# Editing an antibody Fv against a DUF4177 domain-containing protein

The site on this Actinomycetes DUF4177 domain-containing protein posed a problem of mixed chemistry. Nonpolar helical side chains lay among charged ones, beside largely polar loops, so a binder had to cover hydrophobic surface without stranding nearby charges. Nothing was measured: all structures and binding effects were computational predictions.

Target: MGIFKDAKANTASADAQKAAQAGQTVFVARFNYPATHHGLSGQIADWSVQIQAVESAGWRVEHFSVAADTKGRPEAYVMFRRH

Starting Fv: VH: EVQLQESGPSLVKPSQTLSLTCSVTGDDIEDYFSSWIRKFPGNKLEYMGYIIYKDKTYYHPSLKSRISITRDTSKNQHYLQLSSVTTEDTATYYCANYEDEYWGEGTLVTVSA VL: DIVLTQSPATLSVTPGDSVSLSCRASQSVSDDLHWYQQKSHESPRLLIKYANELLSGIPSRFSGSGSGTDFTLSINSVETEDFGMYFCQQTHSNPITFGGGTKLEIK

The two are predicted to dock like this:
Amino acid sequence: MGIFKDAKANTASADAQKAAQAGQTVFVARFNYPATHHGLSGQIADWSVQIQAVESAGWRVEHFSVAADTKGRPEAYVMFRRH
Amino acid sequence: EVQLQESGPSLVKPSQTLSLTCSVTGDDIEDYFSSWIRKFPGNKLEYMGYIIYKDKTYYHPSLKSRISITRDTSKNQHYLQLSSVTTEDTATYYCANYEDEYWGEGTLVTVSA
Amino acid sequence: DIVLTQSPATLSVTPGDSVSLSCRASQSVSDDLHWYQQKSHESPRLLIKYANELLSGIPSRFSGSGSGTDFTLSINSVETEDFGMYFCQQTHSNPITFGGGTKLEIK
């Protein structure tokens, strides 16, 4: 149990459940850049955990895009559809 | 750039309530941890607690009876209230945000009669 | 509470030396272990998250390793700006705790 990772997953799940309860058929989430991945190859566990939480709430990734924030940090914008 | 600044009194009398404000600029706090940490004389750090999404809070067990952490996302601020202070609460108080990635400059609070 | 024990308490070195700082947890924290630098009169600065993930803007001479209970912060070729306090922090379980610190000082 990692406190920060668990809280992010729980937040993502809650947002996804709220969107489903509101009758949405598309859900778009923004996942902030984990500060330690600049210039490093490998799994971005912060994003993986949050995406898994959204998919477990009945959504499926359809599109995945990355943009830079105002500091040049990449962040993910992920479009989900109801599964 | 994300910046944090603590504000509040530097001197508090025993039995009073210590109240501090953390003002955050550069990005919104709503989706992140908003935390308070203090450093005692002698370089010991204590994580006092945090507030997150839907205003869920966690407090260090030794402080739970006298601590309150709140926030106002419209002002991009979070707050510390510590009641019934004693001289043992003398410390430098830091606010932190974004899962402790960004810290304020710290403010020394002295509890003295 | 998970206790983090840092050793040595003080490490005296000459600029250019390579050093390793130890943090040992009283029980497994998986990779939920982070390293901070704090120079005199400054706030803590996060260097490494999750044992080995170097933050953007931190010099590549810093690296972290370990998992579970034994963690190491390494500094290759210490520079004069590196002197100060170093703390480890675990965020595996509440309460979040810090180590007692290692002071890195000039010999």

Numbering ran sequentially along each chain, following no antibody scheme. A script chose the edits, and each candidate was built on and compared with the template, the best design at that point.

## Light-chain L55→Y

Light-chain L55, in CDR-L2, rested against target T36. With tyrosine there, predicted affinity stayed put, and the template was retained. The ring only grazed target A35 and H38 while light-chain Y50 took up T36, apparently an even exchange.

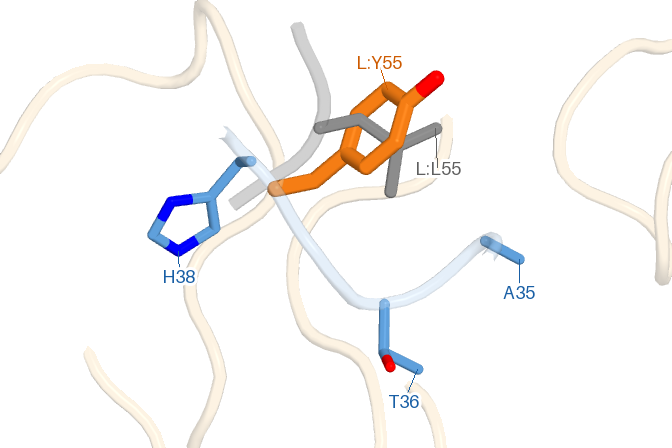
Light-chain L55→Y near target A35, T36 and H38, with the old side chain gray, the new one orange and target residues blue. Dashes in these pictures mark polar contacts in a single prediction; a bond that most other predictions lack is treated as absent in the text.

## Heavy-chain D31→N and K56→T, light-chain T91→I

Heavy-chain D31 (CDR-H1) and K56 (CDR-H2) had no lasting contacts. Light-chain T91 (CDR-L3) touched target F4 and hydrogen-bonded to target I3, backbone to backbone. In predicted binding, the candidate was an improvement and became the template.

Heavy-chain N31 reached target N32, and T56 brushed target T11. Light-chain I91 kept both contacts, plausibly offering the phenyl ring a more hydrophobic neighbor, although no edit could be credited alone.

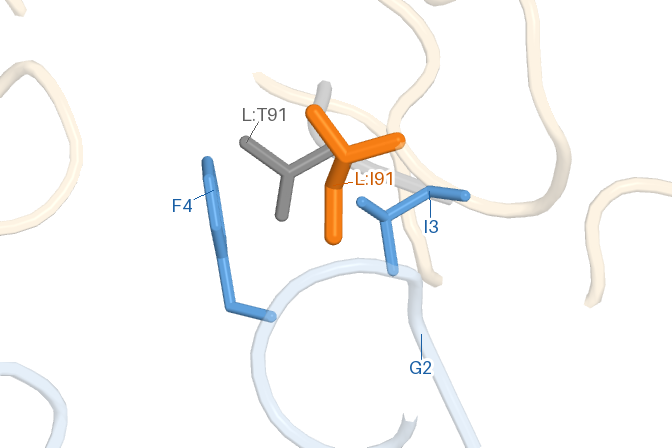
Light-chain T91→I beside target G2, I3 and F4.

## Heavy-chain E99→Y, light-chain D32→Q and S93→Y

Heavy-chain E99 (CDR-H3) touched target F4 and A35 and formed a salt bridge with K8, despite nearby D46. Light-chain D32 grazed target M1 and G2, and S93 grazed I3. Owing to these edits, the modelled complex weakened.

Heavy-chain Y99 met target F4 and K8 but could not pair charges; light-chain Q32 met target G2, and Y93 still only brushed I3. The pose shifted, breaking heavy-chain D27's salt bridge to target R73. Lost charge pairing may have outweighed the added packing.

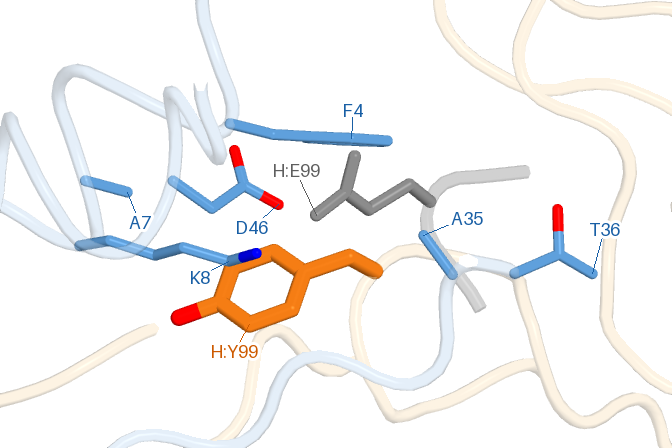
Heavy-chain E99→Y among target F4, K8, A35 and D46.

## Heavy-chain F33→Y, Y98→H and E99→K

Heavy-chain F33 (CDR-H1) lay against target F4, A7 and K8, Y98 touched target A35, and E99 paired with target K8. The candidate's complex was predicted to be looser than the template's. No reliable pose emerged, leaving repulsion between the new lysine and target K8 as one unconfirmed explanation.

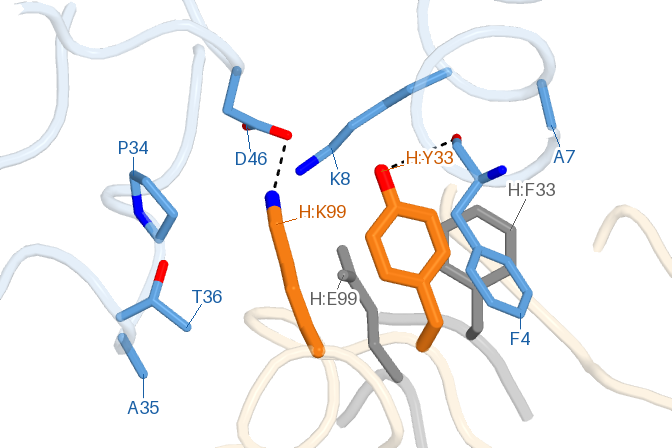
Heavy-chain E99→K and F33→Y near target F4, A7, K8 and D46.

## Heavy-chain I52→Y

Heavy-chain I52, in CDR-H2, contacted target A7. The lone edit merited a look because it improved predicted binding, and it was carried forward. The tyrosine lay against target K8 and T11, while heavy-chain Y50 gained target F4. A broad ring probably covered this helical face better than isoleucine.

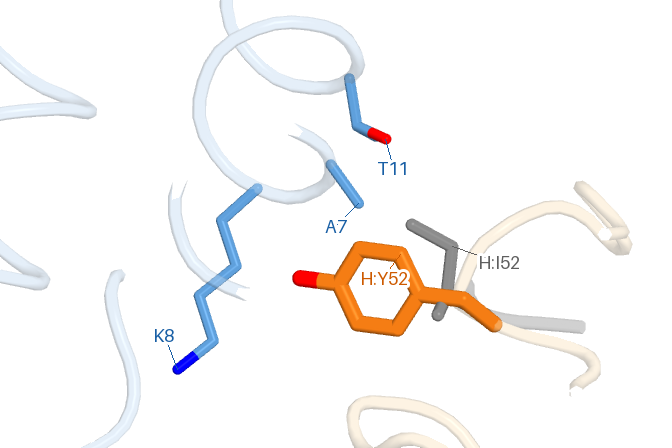
Heavy-chain I52→Y beside target A7, K8 and T11.

## Heavy-chain F33→L and K54→R, light-chain I91→V

Heavy-chain F33 spanned target F4, A7 and K8, and K54 paired with target D15; light-chain I91 held target I3 and F4. With these edits, expected affinity decreased.

Leucine retained only target F4. Arginine kept the salt bridge but approached the like-charged target K18, while valine preserved isoleucine's contacts. Reduced helix coverage and repulsion were both plausible causes.

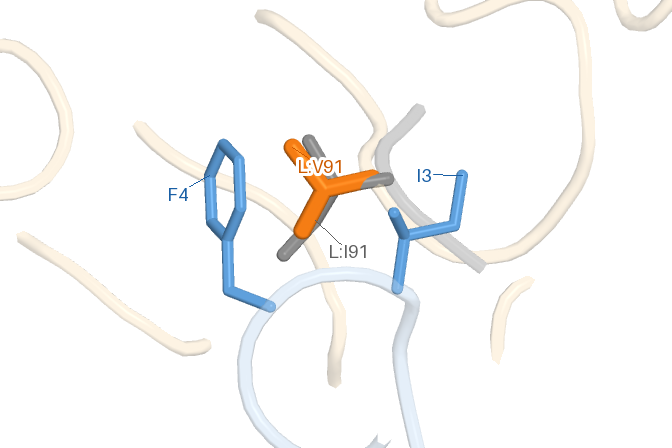
Light-chain I91→V beside target I3 and F4.

## Heavy-chain K54→D

Heavy-chain K54 formed a salt bridge with target D15. For predicted binding, reversing its charge was neither gain nor loss, and the template stood. Aspartate hydrogen-bonded to target T11, and heavy-chain Y53 to target D15; these and other new bonds presumably offset the lost pair.

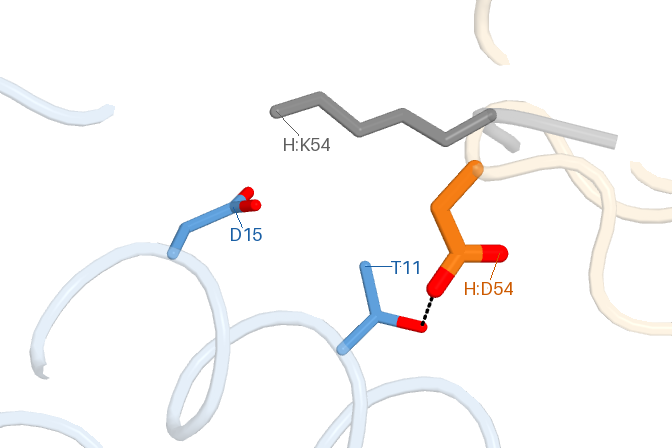
Heavy-chain K54→D near target T11 and D15.

## Heavy-chain T56→S, light-chain I91→R and N94→W

Heavy-chain T56 grazed target T11, light-chain I91 held target I3 and F4, and light-chain N94 touched target I3. The edits left the modelled complex about as stable as before, and were not kept.

Serine lost its faint contact, while arginine and tryptophan reproduced their predecessors'. The bond at light-chain 91 used backbone atoms, which may explain its survival across such different side chains.

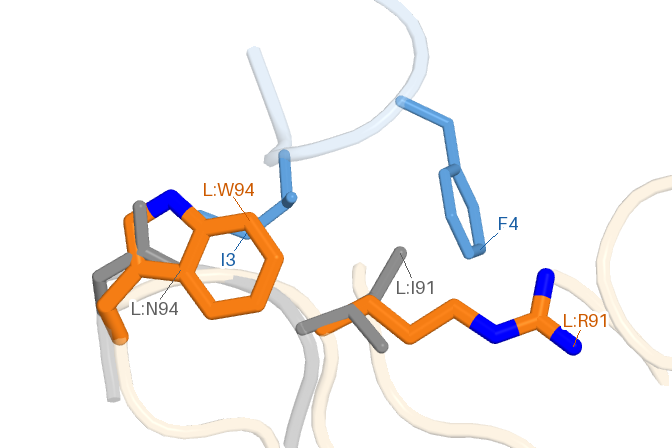
Light-chain I91→R and N94→W beside target I3 and F4.

## Heavy-chain K54→D and D100→P, light-chain L55→E

Heavy-chain K54 paired with target D15 and D100 (CDR-H3) brushed target F4, whereas light-chain L55 no longer had a stable partner. The resulting complex was predicted to be tighter, and this candidate became the template.

The bonds to target T11 and D15 reappeared; heavy-chain N31 hydrogen-bonded to target N32, and Y98 moved from target A35 to F4. Because K54→D alone had been neutral, the other edits probably contributed. Neither made a lasting contact, so the contacts left the gain unexplained.

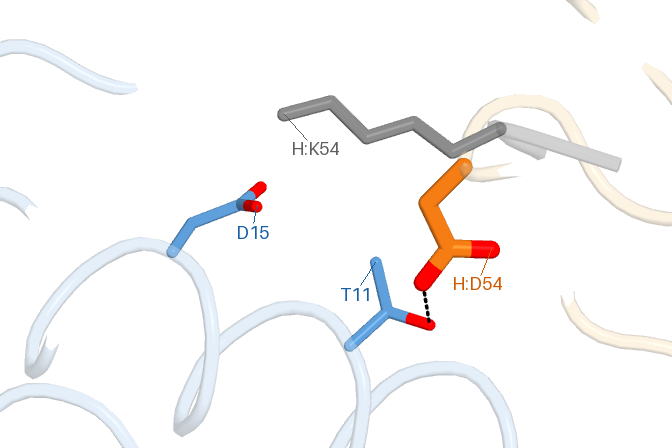
Heavy-chain K54→D with target T11 and D15.

## Heavy-chain D28→S, Y32→G and Y98→N

Heavy-chain D28 had no regular partner, Y32 grazed target R73, and Y98 contacted target F4. The combination was notable for impairing predicted binding.

Serine and glycine made no lasting contacts, and asparagine only skimmed target F4. Heavy-chain N31 lost its bond to target N32, and E99 lost target A35. Removing both rings may have loosened the loops.

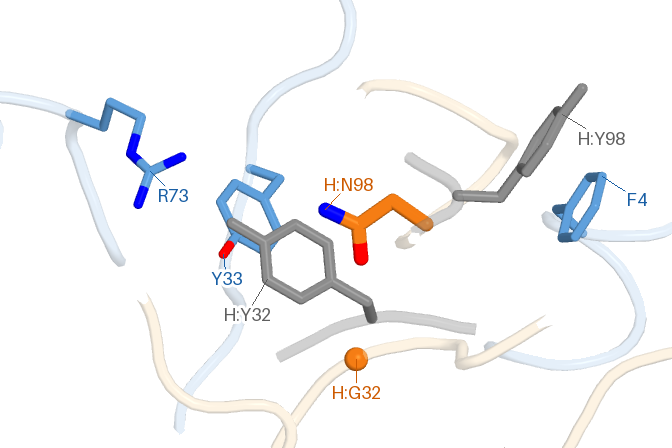
Heavy-chain Y98→N and Y32→G near target F4, Y33 and R73.

## Heavy-chain F33→V, light-chain K49→S and I91→Y

Heavy-chain F33 covered target F4, A7 and K8; light-chain K49, in the framework, touched target H38, and I91 held target I3 and F4. With these substitutions, predicted affinity fell sharply. The Fv could not be placed with confidence, so lost helix coverage and crowding by tyrosine remained conjectures.

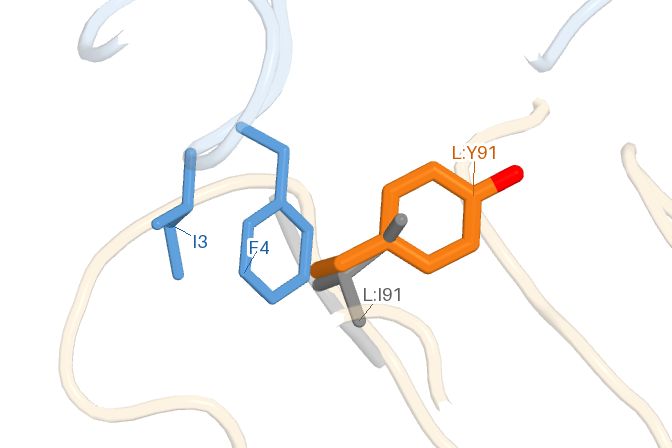
Light-chain I91→Y laid onto the template's pose, beside target I3 and F4.

## Heavy-chain Y32→G, Y98→N and P100→G

Heavy-chain Y32 brushed target R73, Y98 met target F4, and P100 had no persistent contact. In computed binding the candidate was level with the template, which stayed.

Heavy-chain G32 grazed target N32, G100 found no partner, and N98 hydrogen-bonded to target Y33. That bond perhaps compensated for lost contacts with target I3, N32 and A35.

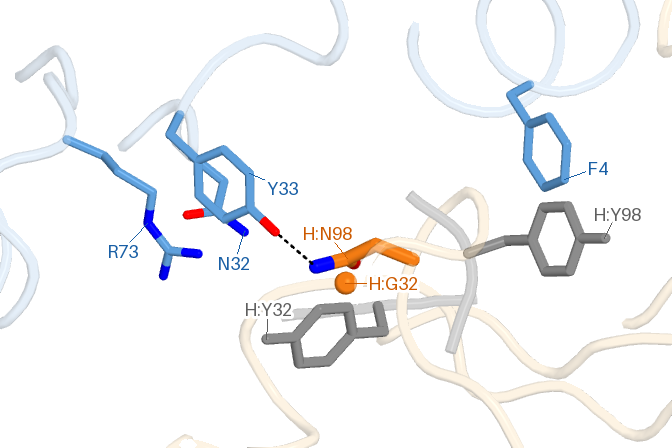
Heavy-chain Y98→N and Y32→G near target F4, N32, Y33 and R73.

## Heavy-chain D27→E, Y52→R and Y98→V

Heavy-chain D27 paired with target R73, Y52 lay against target K8 and T11, and Y98 touched target F4. These edits greatly weakened the predicted complex, and no dependable pose was obtained. Arginine beside target K8 could have been repulsive, but its effect was not isolated.

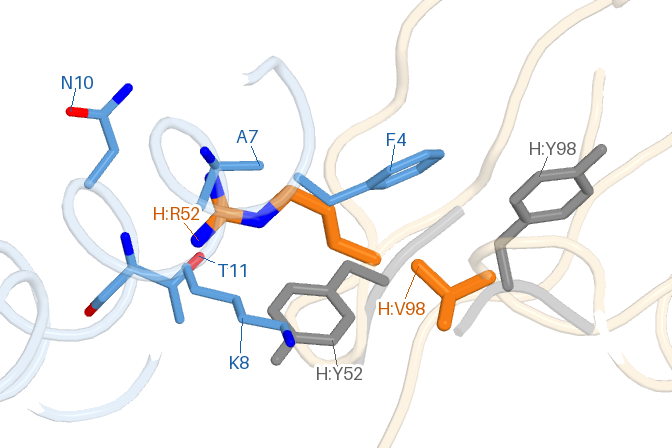
Heavy-chain Y52→R and Y98→V laid onto the template's pose, near target F4, K8 and T11.

## Heavy-chain D28→S, Y98→N and P100→G

Of these heavy-chain residues, only Y98 had a lasting contact, with target F4. The modelled complex was about as tight as the template's, and the edits were dropped.

Asparagine again bonded to target Y33, while serine and glycine stayed unengaged. Y98→N formed this bond, and was tolerated, only alongside P100→G, suggesting that a more flexible loop let it reach a new partner.

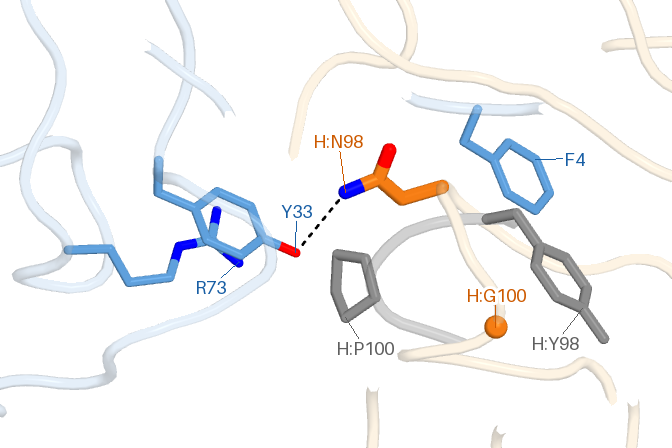
Heavy-chain Y98→N and P100→G near target F4, Y33 and R73.

## Heavy-chain F33→G and D54→Q, light-chain Y50→R

Heavy-chain F33 covered target F4, A7 and K8, and D54 hydrogen-bonded to target T11; light-chain Y50 touched target T36. The candidate stood out for severely impairing predicted binding, and its placement was uncertain. Every replacement of heavy-chain F33 had accompanied a loss, implicating that ring, though it was never edited alone.

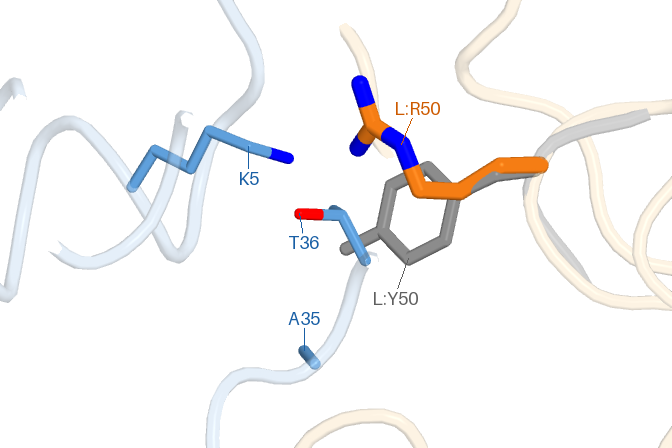
Light-chain Y50→R laid onto the template's pose, near target K5, A35 and T36.

## The resulting design

The best design carried heavy-chain D31→N, I52→Y, K54→D, K56→T and D100→P, with light-chain L55→E and T91→I. It had a confidently modelled interface and was predicted to bind far better than the starting Fv.

Final Fv: VH: EVQLQESGPSLVKPSQTLSLTCSVTGDDIENYFSSWIRKFPGNKLEYMGYIYYDDTTYYHPSLKSRISITRDTSKNQHYLQLSSVTTEDTATYYCANYEPEYWGEGTLVTVSA VL: DIVLTQSPATLSVTPGDSVSLSCRASQSVSDDLHWYQQKSHESPRLLIKYANELESGIPSRFSGSGSGTDFTLSINSVETEDFGMYFCQQIHSNPITFGGGTKLEIK

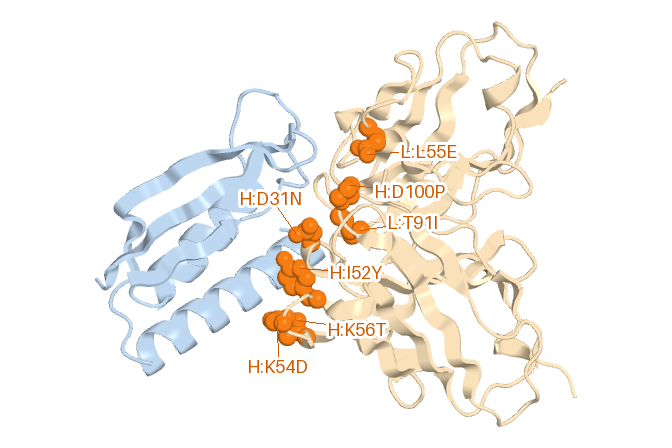
The whole final complex, with the target pale blue, the binder pale orange and side chains differing from the start as orange spheres.

## What the target asked of a binder

The predictions favored aromatic cover along the target helix from F4 to T11: phenylalanine at heavy-chain 33 and tyrosine at 52, the only isolated gain, supported by heavy-chain Y50 and Y98. Light-chain I91 and I96 met target I3 and F4, with position 91 supplying a backbone hydrogen bond that tolerated several side chains.

Around this core, the favored design placed acidic heavy-chain E99 and D27 against target K8 and R73. Hydrogen-bonding heavy-chain N31, Y53 and D54 met target N32, D15 and T11, respectively, although lysine at 54 did as well in a direct comparison.

The changes to avoid, all inferred from combined edits, were replacing heavy-chain F33, removing the charge of heavy-chain E99, and bringing positive side chains near target K8.